# Side-chain swaps in a minibinder against a Nicotiana UBN2 domain-containing protein

Target sequence: MPSSRSRRACRVREEQPSLGLRDREISYAFAKDKPPGLHKPTKPTTTSTADEKVKYEKWMEANKLSLMIMKRSISDHIKGAIKDNGNAKDFLSAIGQKFLESDKVEIDSLIDSLSTIKYDLVGSVRDHIMKLVNIATKLNNLGVIITDDFLVHQSLRSLPEQFNHLKTTYNAQKD

Starting binder: DDDDEEELDEILEEAAEGEDLEDPARRFARVVRRIDRRLRRQGRRVLRYLLYYVDDDDDDGDEELVEAARELAEYYLDDE

A model of the two together, with the target as the first chain:
């Protein structure tokens, strides 16, 4: 997250993209099981019952929250290419259409990041490891399987040379 | 898991001292795998919400689903 305090509370922190979901997983959910409840209820009138008014309001809130989640879950590049008409079902369908496109450039960029990011001794080592895990999660979601064994190896490889003994000790263990 | 940061700092301090690293190496791997499991589980919770967002024809279920999605969204959107 930039150091500016003027941003809205809904902003995602820059170091910790929070959802880990990607366009493909959201699209799979839509393609497999289209939820019937995404159907917008009729707008209430003065003659509508209290139950009808509550149903409409619940739908509107769920629709808005789903849009927020989906917009935070997809990359800025994809988000800019999708028309947002205020309906979460339509937005999810548009994500699915984009899912049919190749993700090769994103995969290549993520692999490069996973391989080259190093811990610099200045910040939190936990946050560094979380960054690596987030990249691996994105790769897994794109169909490039990164196992937890690979993550352990890469985490050790990402440490400065003064910790090489930790890596060689791990590699020498039978487990 | 606030303990992860302290444990990792301790592991690296022990590794910098440099003699018997068998236990620190096992602990390092354990912490990395724990962080991995936690983050993967959190991602699946959001996806599960989207899969079941409006699958219930019963209006009574929608309120709890919306609240769960709000809590997950706030967690993922830096509401600590």
């Amino acid at each position: 997250m930039p150091s500016s305090r003027s941003r809205r509370a809904c902003r995602v922190r820059e170091e910790q993209p929070s959802l880990g979901l990607r366009d493909r997983e959201i699209s799979y959910a839509f393609a497999k099981d289209k939820p019937p409840g995404l159907h917008k209820p009729t707008k209430p009138t003065t003659t509508s019952t209290a139950d009808e008014k509550v149903k409409y309001e619940k739908w509107m809130e769920a629709n808005k929250l789903s849009l927020m989640i989906m917009k935070r879950s997809i990359s800025d590049h994809i988000k800019g290419a999708i028309k947002d008409n205020g309906n979460a079902k339509d937005f999810l369908s548009a994500i699915g259409q984009k899912f049919l496109e190749s993700d090769k450039v994103e995969i290549d960029s993520l692999i490069d990041s996973l391989s080259t990011i190093k811990y610099d001794l200045v910040g939190s080592v936990r946050d560094h490891i979380m960054k690596l895990v987030n990249i691996a999660t994105k790769l897994n979601n794109l169909g490039v399987i990164i196992t937890d064994d690979f993550l352990v190896h890469q985490s050790l490889r990402s440490l400065p040379e003064q910790f090489n003994h930790l890596k060689t000790t791990y590699n020498a263990q039978k487990d | 898991d606030d303990d992860d940061e302290e444990e990792l700092d301790e592991i690296l301090e022990e590794a910098a001292e440099g003699e018997d690293l068998e236990d620190p190496a096992r602990r390092f791997a354990r912490v990395v795998r724990r962080i991995d499991r936690r983050l993967r589980r959190q991602g699946r919770r959001v996806l599960r919400y989207l899969l079941y967002y409006v699958d219930d024809d019963d209006d009574d279920g929608d309120e709890e689903l919306v609240e769960a999605a709000r809590e997950l969204a706030e967690y993922y959107l830096d509401d600590e």

The target is a UBN2 domain-containing protein from Nicotiana, and the binder is an 80-residue, three-helix design. The structures and binding effects described here are all computed predictions, not experimental findings.

The site is largely helical. Binder helix 1, the following loop and the first half of helix 2 cover a surface running from target Ser124 to Gln173. The rest of helix 2 and helix 3 face earlier target residues, including Ile26, Leu65 and Ile69. Each mutant is made from the template, the best design so far, and compared with it.

## Mutant 1: Ala25Thr

With Ala25Thr, the binder is expected to bind less tightly. Binder Ala25, early in helix 2, sits against target Thr169 and Tyr170. The mutant has no reliable pose, but a plausible reading is that branched threonine crowds a space suited to a methyl group. The template stays.

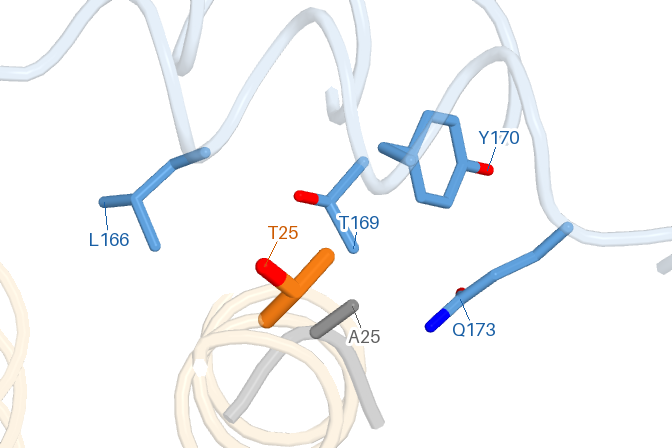
Ala25Thr, with the old side chain in gray, the new one in orange, and target Leu166, Thr169, Tyr170 and Gln173 in blue. Dashes in these pictures mark polar contacts in a single prediction; the text goes by what most predictions agree on, which may be fewer bonds.

## Mutant 2: Ala16Lys + Leu50Tyr + Tyr53Phe + Ala73Glu

This sequence is predicted to bind about as tightly as the template, which is kept. The pose moves, and binder position 50 leaves target Ile26 and Ile69. Binder Phe53, lacking a hydroxyl, loses the hydrogen bond to the target Ala62 backbone and lies against Ile69 and Leu92. Binder Lys16 and Glu73 meet target Phe163 and Leu21, respectively. Gains and losses may cancel.

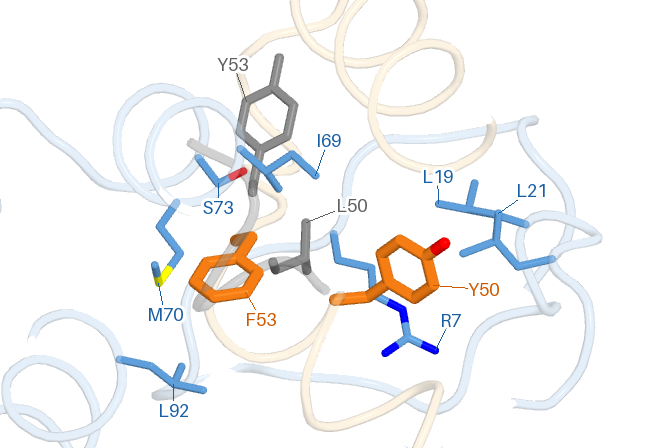
Tyr53Phe and Leu50Tyr near target Ile69, Met70 and Leu92, with the old binder laid onto the new pose.

## Mutant 3: Leu21Gln

In predicted binding, Leu21Gln falls far short of the template and is dropped. Binder Leu21, in the loop after helix 1, rests on target His165 and Thr169. With glutamine, the binder cannot be placed with confidence. The leucine probably anchors the loop through nonpolar contact that an amide replaces poorly.

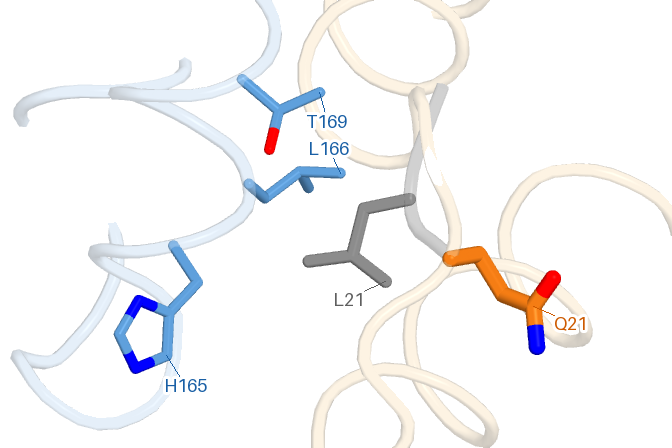
Leu21Gln laid onto the earlier pose, beside target His165, Leu166 and Thr169.

## Mutant 4: Leu77Glu

With Leu77Glu, the binder is expected to bind about as tightly. Binder Leu77 in helix 3 lies against target Arg72, whereas the glutamate finds no lasting partner in a shifted pose. No salt bridge to that arginine appears, and the leucine contact seems dispensable. The template is unchanged.

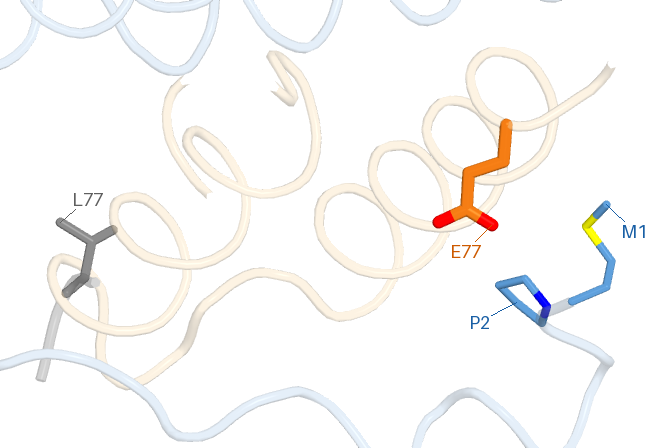
Leu77Glu near target Met1 and Pro2, with the old binder laid onto the new pose.

## Mutant 5: Ala25Glu

The sequence containing Ala25Glu is predicted to bind far more loosely and is set aside. No dependable pose remains. Fitting glutamate against target Thr169 and Tyr170 would probably bury a charge as well as add bulk, which could explain why it fares worse than threonine.

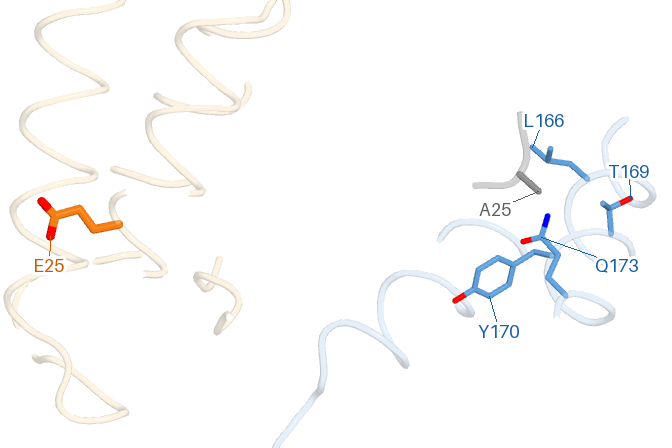
Ala25Glu laid onto the earlier pose, beside target Thr169, Tyr170 and Gln173.

## Mutant 6: Tyr75Asn

Tyr75Asn outperforms the template in modelled binding and replaces it. Binder Tyr75 in helix 3 has no stable contact, and the asparagine only grazes target Ser73 and Lys138. As the pose adjusts, binder Tyr49 gains a hydrogen bond to the target Ala62 backbone, while binder Glu22 and Leu47 lose some packing. The benefit may be indirect, with a smaller side chain letting the helices settle differently.

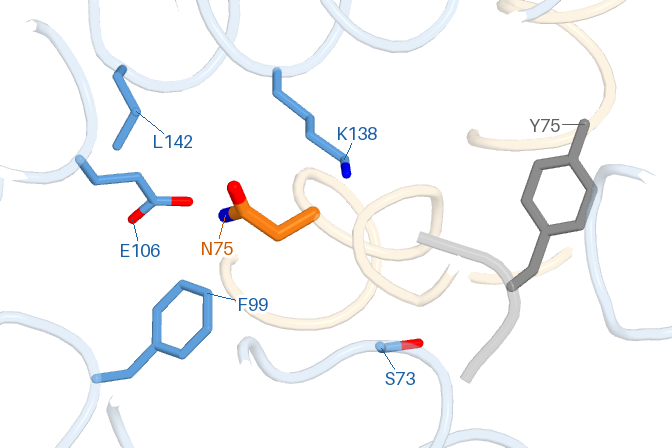
Tyr75Asn near target Ser73, Phe99 and Lys138, with the old binder laid onto the new pose.

## Mutant 7: Ile11Val + Glu22Pro + Pro24Ala + Asn75Tyr

With these swaps, the binder is expected to bind less tightly, so none is kept. Binder Pro22 retains a backbone hydrogen bond to target Gln173 and meets Thr169, but cannot make glutamate's side-chain bond. Binder positions 11 and 24 remain marginal. Binder Arg26 loses its packing on target Gln173, and the bond gained by binder Tyr49 disappears. Restoring tyrosine at position 75 may contribute, although this mutant does not isolate it.

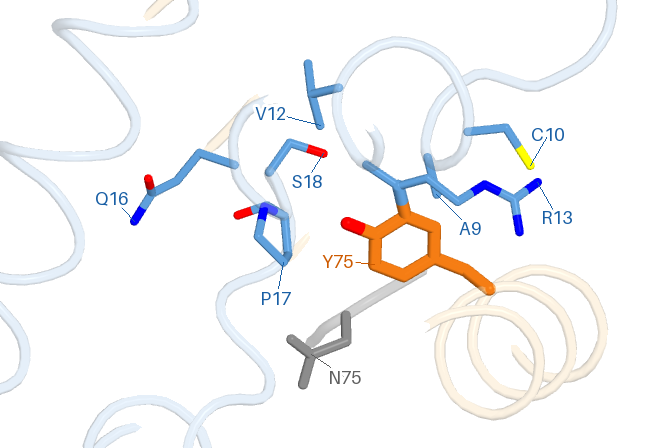
Asn75Tyr near target Ala9, Val12 and Arg13, with the old binder laid onto the new pose.

## Mutant 8: Leu8Ile + Arg26Tyr + Ala69Ser + Glu71Gln

This sequence is predicted to bind far more loosely and is discarded. In the template, binder Leu8 nestles against target Val125, Arg126 and Ile129. Binder Arg26 and Glu71 contact target Gln173 and Phe99, respectively, and binder Ala69 skims target Leu92. The mutant has no trustworthy pose, leaving the cause unresolved.

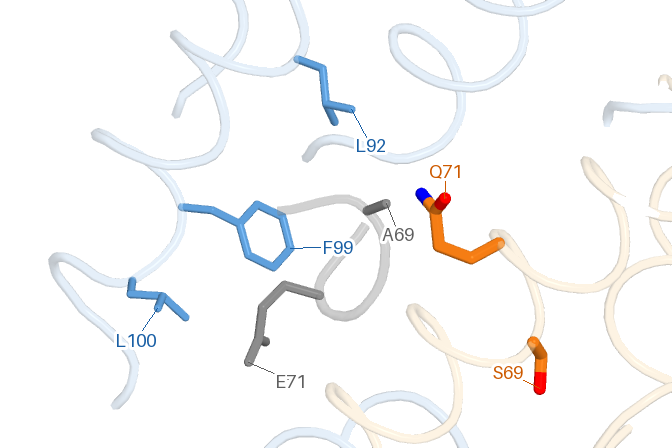
Glu71Gln and Ala69Ser laid onto the earlier pose, beside target Leu92, Phe99 and Leu100.

## Mutant 9: Tyr49Arg

Tyr49Arg underperforms the template in computed binding. Binder Tyr49 in helix 2 lies among target Ala29, Phe30, Leu65 and Ile69, and hydrogen-bonds to Ser66 and the Ala62 backbone. Arginine holds none of these contacts, and binder Tyr53 loses packing as the pose moves. This mostly nonpolar patch appears to prefer a ring to a flexible cation, and tyrosine stays.

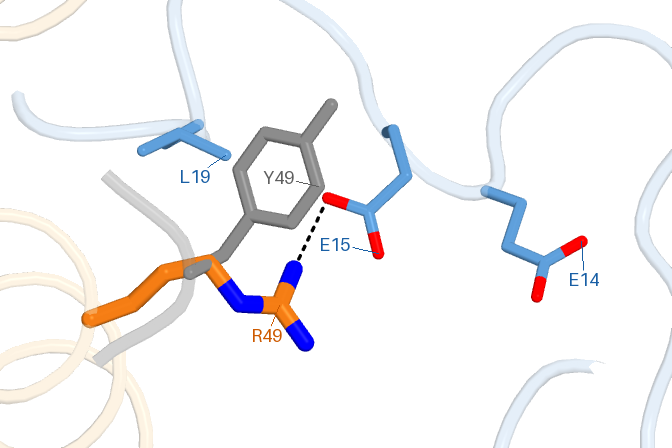
Tyr49Arg near target Glu14, Glu15 and Leu19, with the old binder laid onto the new pose.

## Mutant 10: Leu39Gln + Asp56Gln + Leu77Glu + Glu80Asp

With this set, the binder is expected to bind less tightly, and the template stands. In an altered pose, binder Gln39 keeps leucine's contact with target Val133, loses Met130, and hydrogen-bonds to Asn134 and the Ser18 backbone. Binder positions 56, 77 and 80 make little or no contact before or after. The contacts do not clearly explain the decline.

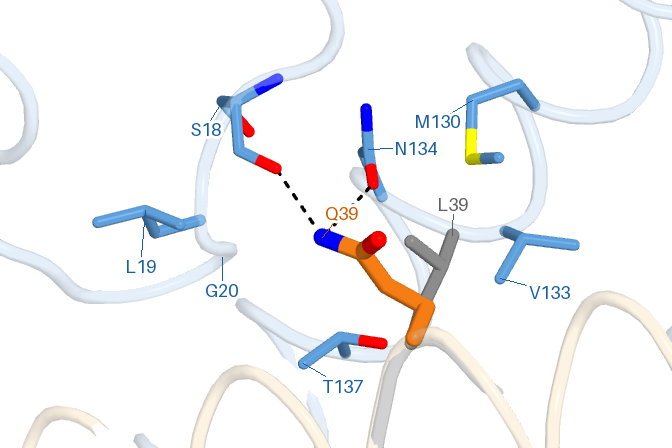
Leu39Gln with target Ser18, Met130, Val133 and Asn134.

## Mutant 11: Asp9Glu + Gln42Arg + Gly43Met + Glu71Gln

The sequence containing these swaps is predicted to bind more tightly and becomes the template. In helix 2, binder Arg42 forms a salt bridge with target Asp23, and binder Met43 reaches target Thr137 where glycine had no partner. Binder position 9 stays peripheral, while position 71 eases off target Phe99. The shifted pose also bonds binder Glu5 to the backbone of target Val125 and Arg126. The helix 2 contacts are plausible contributors, but no swap is tested alone.

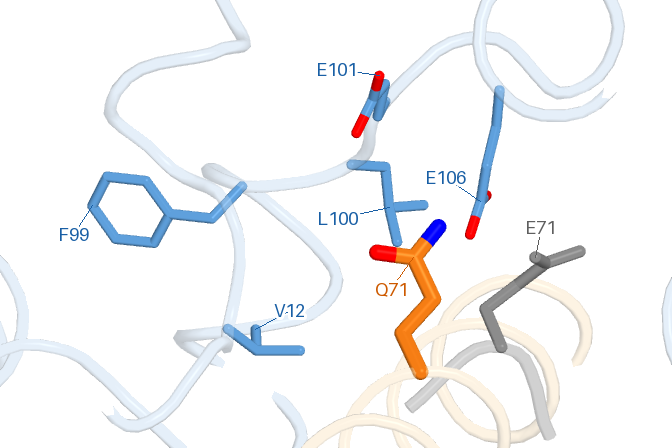
Glu71Gln near target Phe99, Leu100, Glu101 and Glu106, with the old binder laid onto the new pose.

## Mutant 12: Tyr53Glu

The predicted binding of Tyr53Glu trails the template's, so tyrosine is retained. Binder Tyr53 now contacts target Pro36, Ser66 and Ala88, with a hydrogen bond to the serine. Glutamate merely brushes target Pro35 and Gly37, and binder Arg70 and Leu72 lose contacts as the pose changes. The ring's broad surface is probably what is missed.

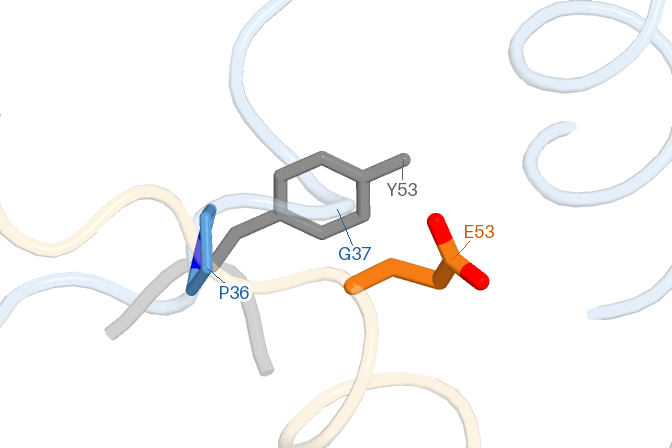
Tyr53Glu near target Pro36 and Gly37, with the old binder laid onto the new pose.

## Mutant 13: Leu39Gln

With Leu39Gln alone, the binder is expected to bind more tightly, and the swap joins the template. Glutamine preserves leucine's packing on target Met130 and Val133 and adds a hydrogen bond to Asn134. That seems to outweigh contacts lost at binder Asp4, Glu5 and Val32. The decline in mutant 10 may therefore reflect its other swaps or its different template.

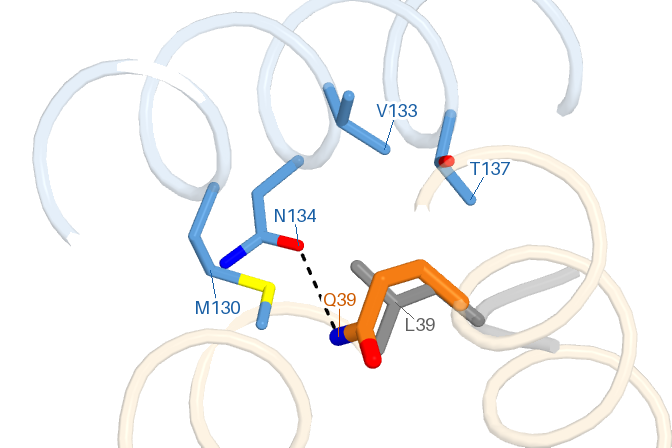
Leu39Gln with target Met130, Val133, Asn134 and Thr137.

## Mutant 14: Arg26Phe

The sequence containing Arg26Phe is predicted to bind far more loosely and is dropped. Binder Arg26 lies along target Gln173, which phenylalanine hardly reaches. The pose slips, separating binder Leu21 from target Thr169 and binder Phe28 from target Leu166. A rigid ring seems ill-suited to this polar edge, consistent with the tyrosine in mutant 8.

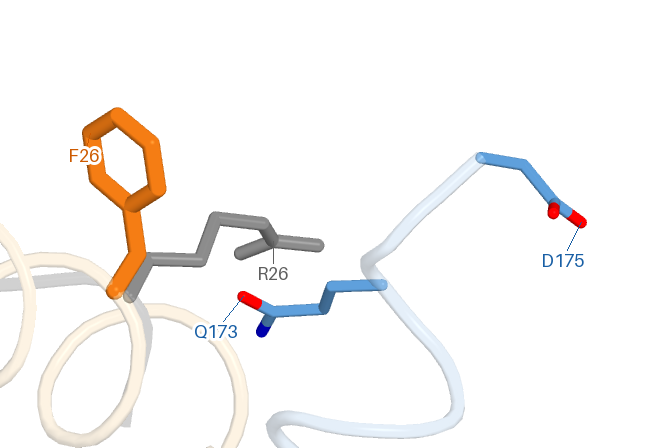
Arg26Phe with target Gln173 and Asp175.

## Mutant 15: Val46Phe

Val46Phe roughly parallels the template in modelled binding and is not carried forward. Binder Val46 has no persistent contact in the template, while phenylalanine reaches target Phe30 and Ile69. Binder Tyr49, Leu50 and Tyr52 also gain packing, and binder Glu64 loses its packing on target Gln97. The contacts do not explain the lack of benefit.

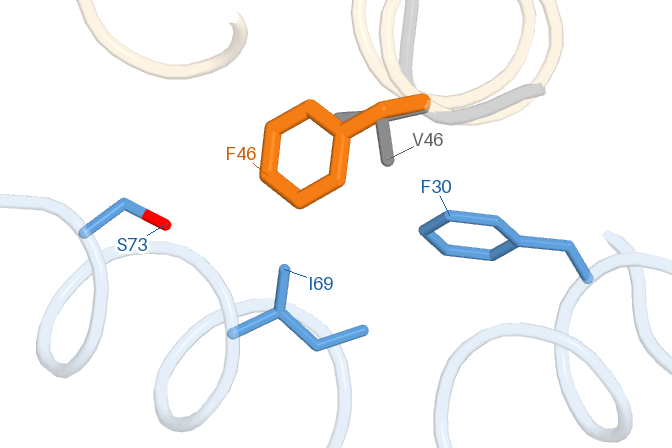
Val46Phe with target Phe30, Ile69 and Ser73.

## Mutant 16: Tyr49Arg

With Tyr49Arg on this later template, the binder is expected to bind far less tightly. Arginine gives up tyrosine's contacts with target Phe30 and Ile69 and finds no replacement. The rearranged binder regains some contacts, but its Ile35 and Met43 come away from target Val133 and Thr137. This again suggests that the patch prefers a ring, and the swap is dropped.

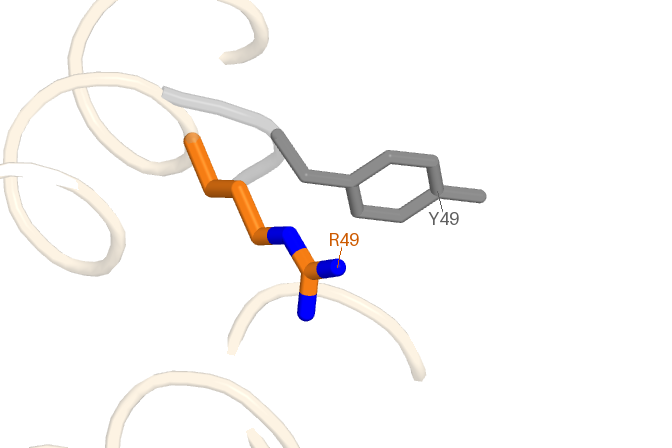
Tyr49Arg with the old binder laid onto the new pose and no target residue close enough to draw.

## The resulting design

The best design is mutant 13, carrying Asp9Glu + Leu39Gln + Gln42Arg + Gly43Met + Glu71Gln + Tyr75Asn. It is predicted to bind far more tightly than the start, with a confidently modelled interface.

Final binder: DDDDEEELEEILEEAAEGEDLEDPARRFARVVRRIDRRQRRRMRRVLRYLLYYVDDDDDDGDEELVEAARQLAENYLDDE

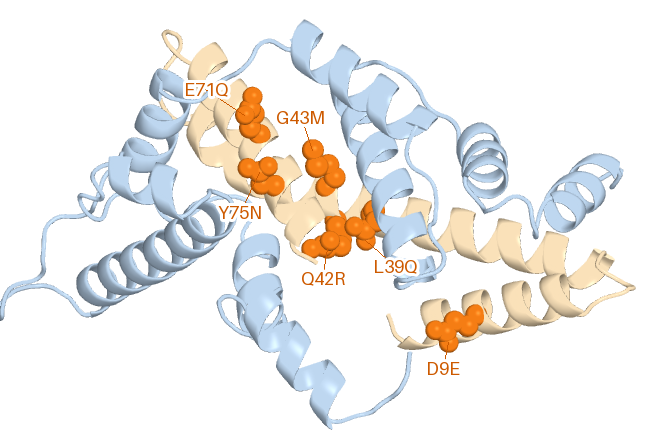
The final complex, with the target pale blue, the binder pale orange and side chains that differ from the start as orange spheres.

## What this target wants from a binder

Along target His165 to Gln173, the predictions favor nonpolar leucine at binder position 21, small alanine at 25 and flexible, polar arginine at 26. Nearby, binder Leu8, Leu12, Phe28 and Val32 cover hydrophobic surface, and binder Arg33 pairs with target Asp148 and Asp149, though none of these is tested alone.

Further along helix 2, they favor glutamine at position 39, which both packs and hydrogen-bonds, and aromatic rings at 49 and 53. Binder Arg42 and Met43 are supported only as part of a group, and the Arg42 salt bridge is not among the final contacts. In helix 3, asparagine is preferred to tyrosine at 75.

The predictions argue against bulk or charge at binder position 25, glutamine at 21, a ring at 26, and charged replacements at 49 or 53. Extra contact alone, as at position 46, does not ensure tighter predicted binding.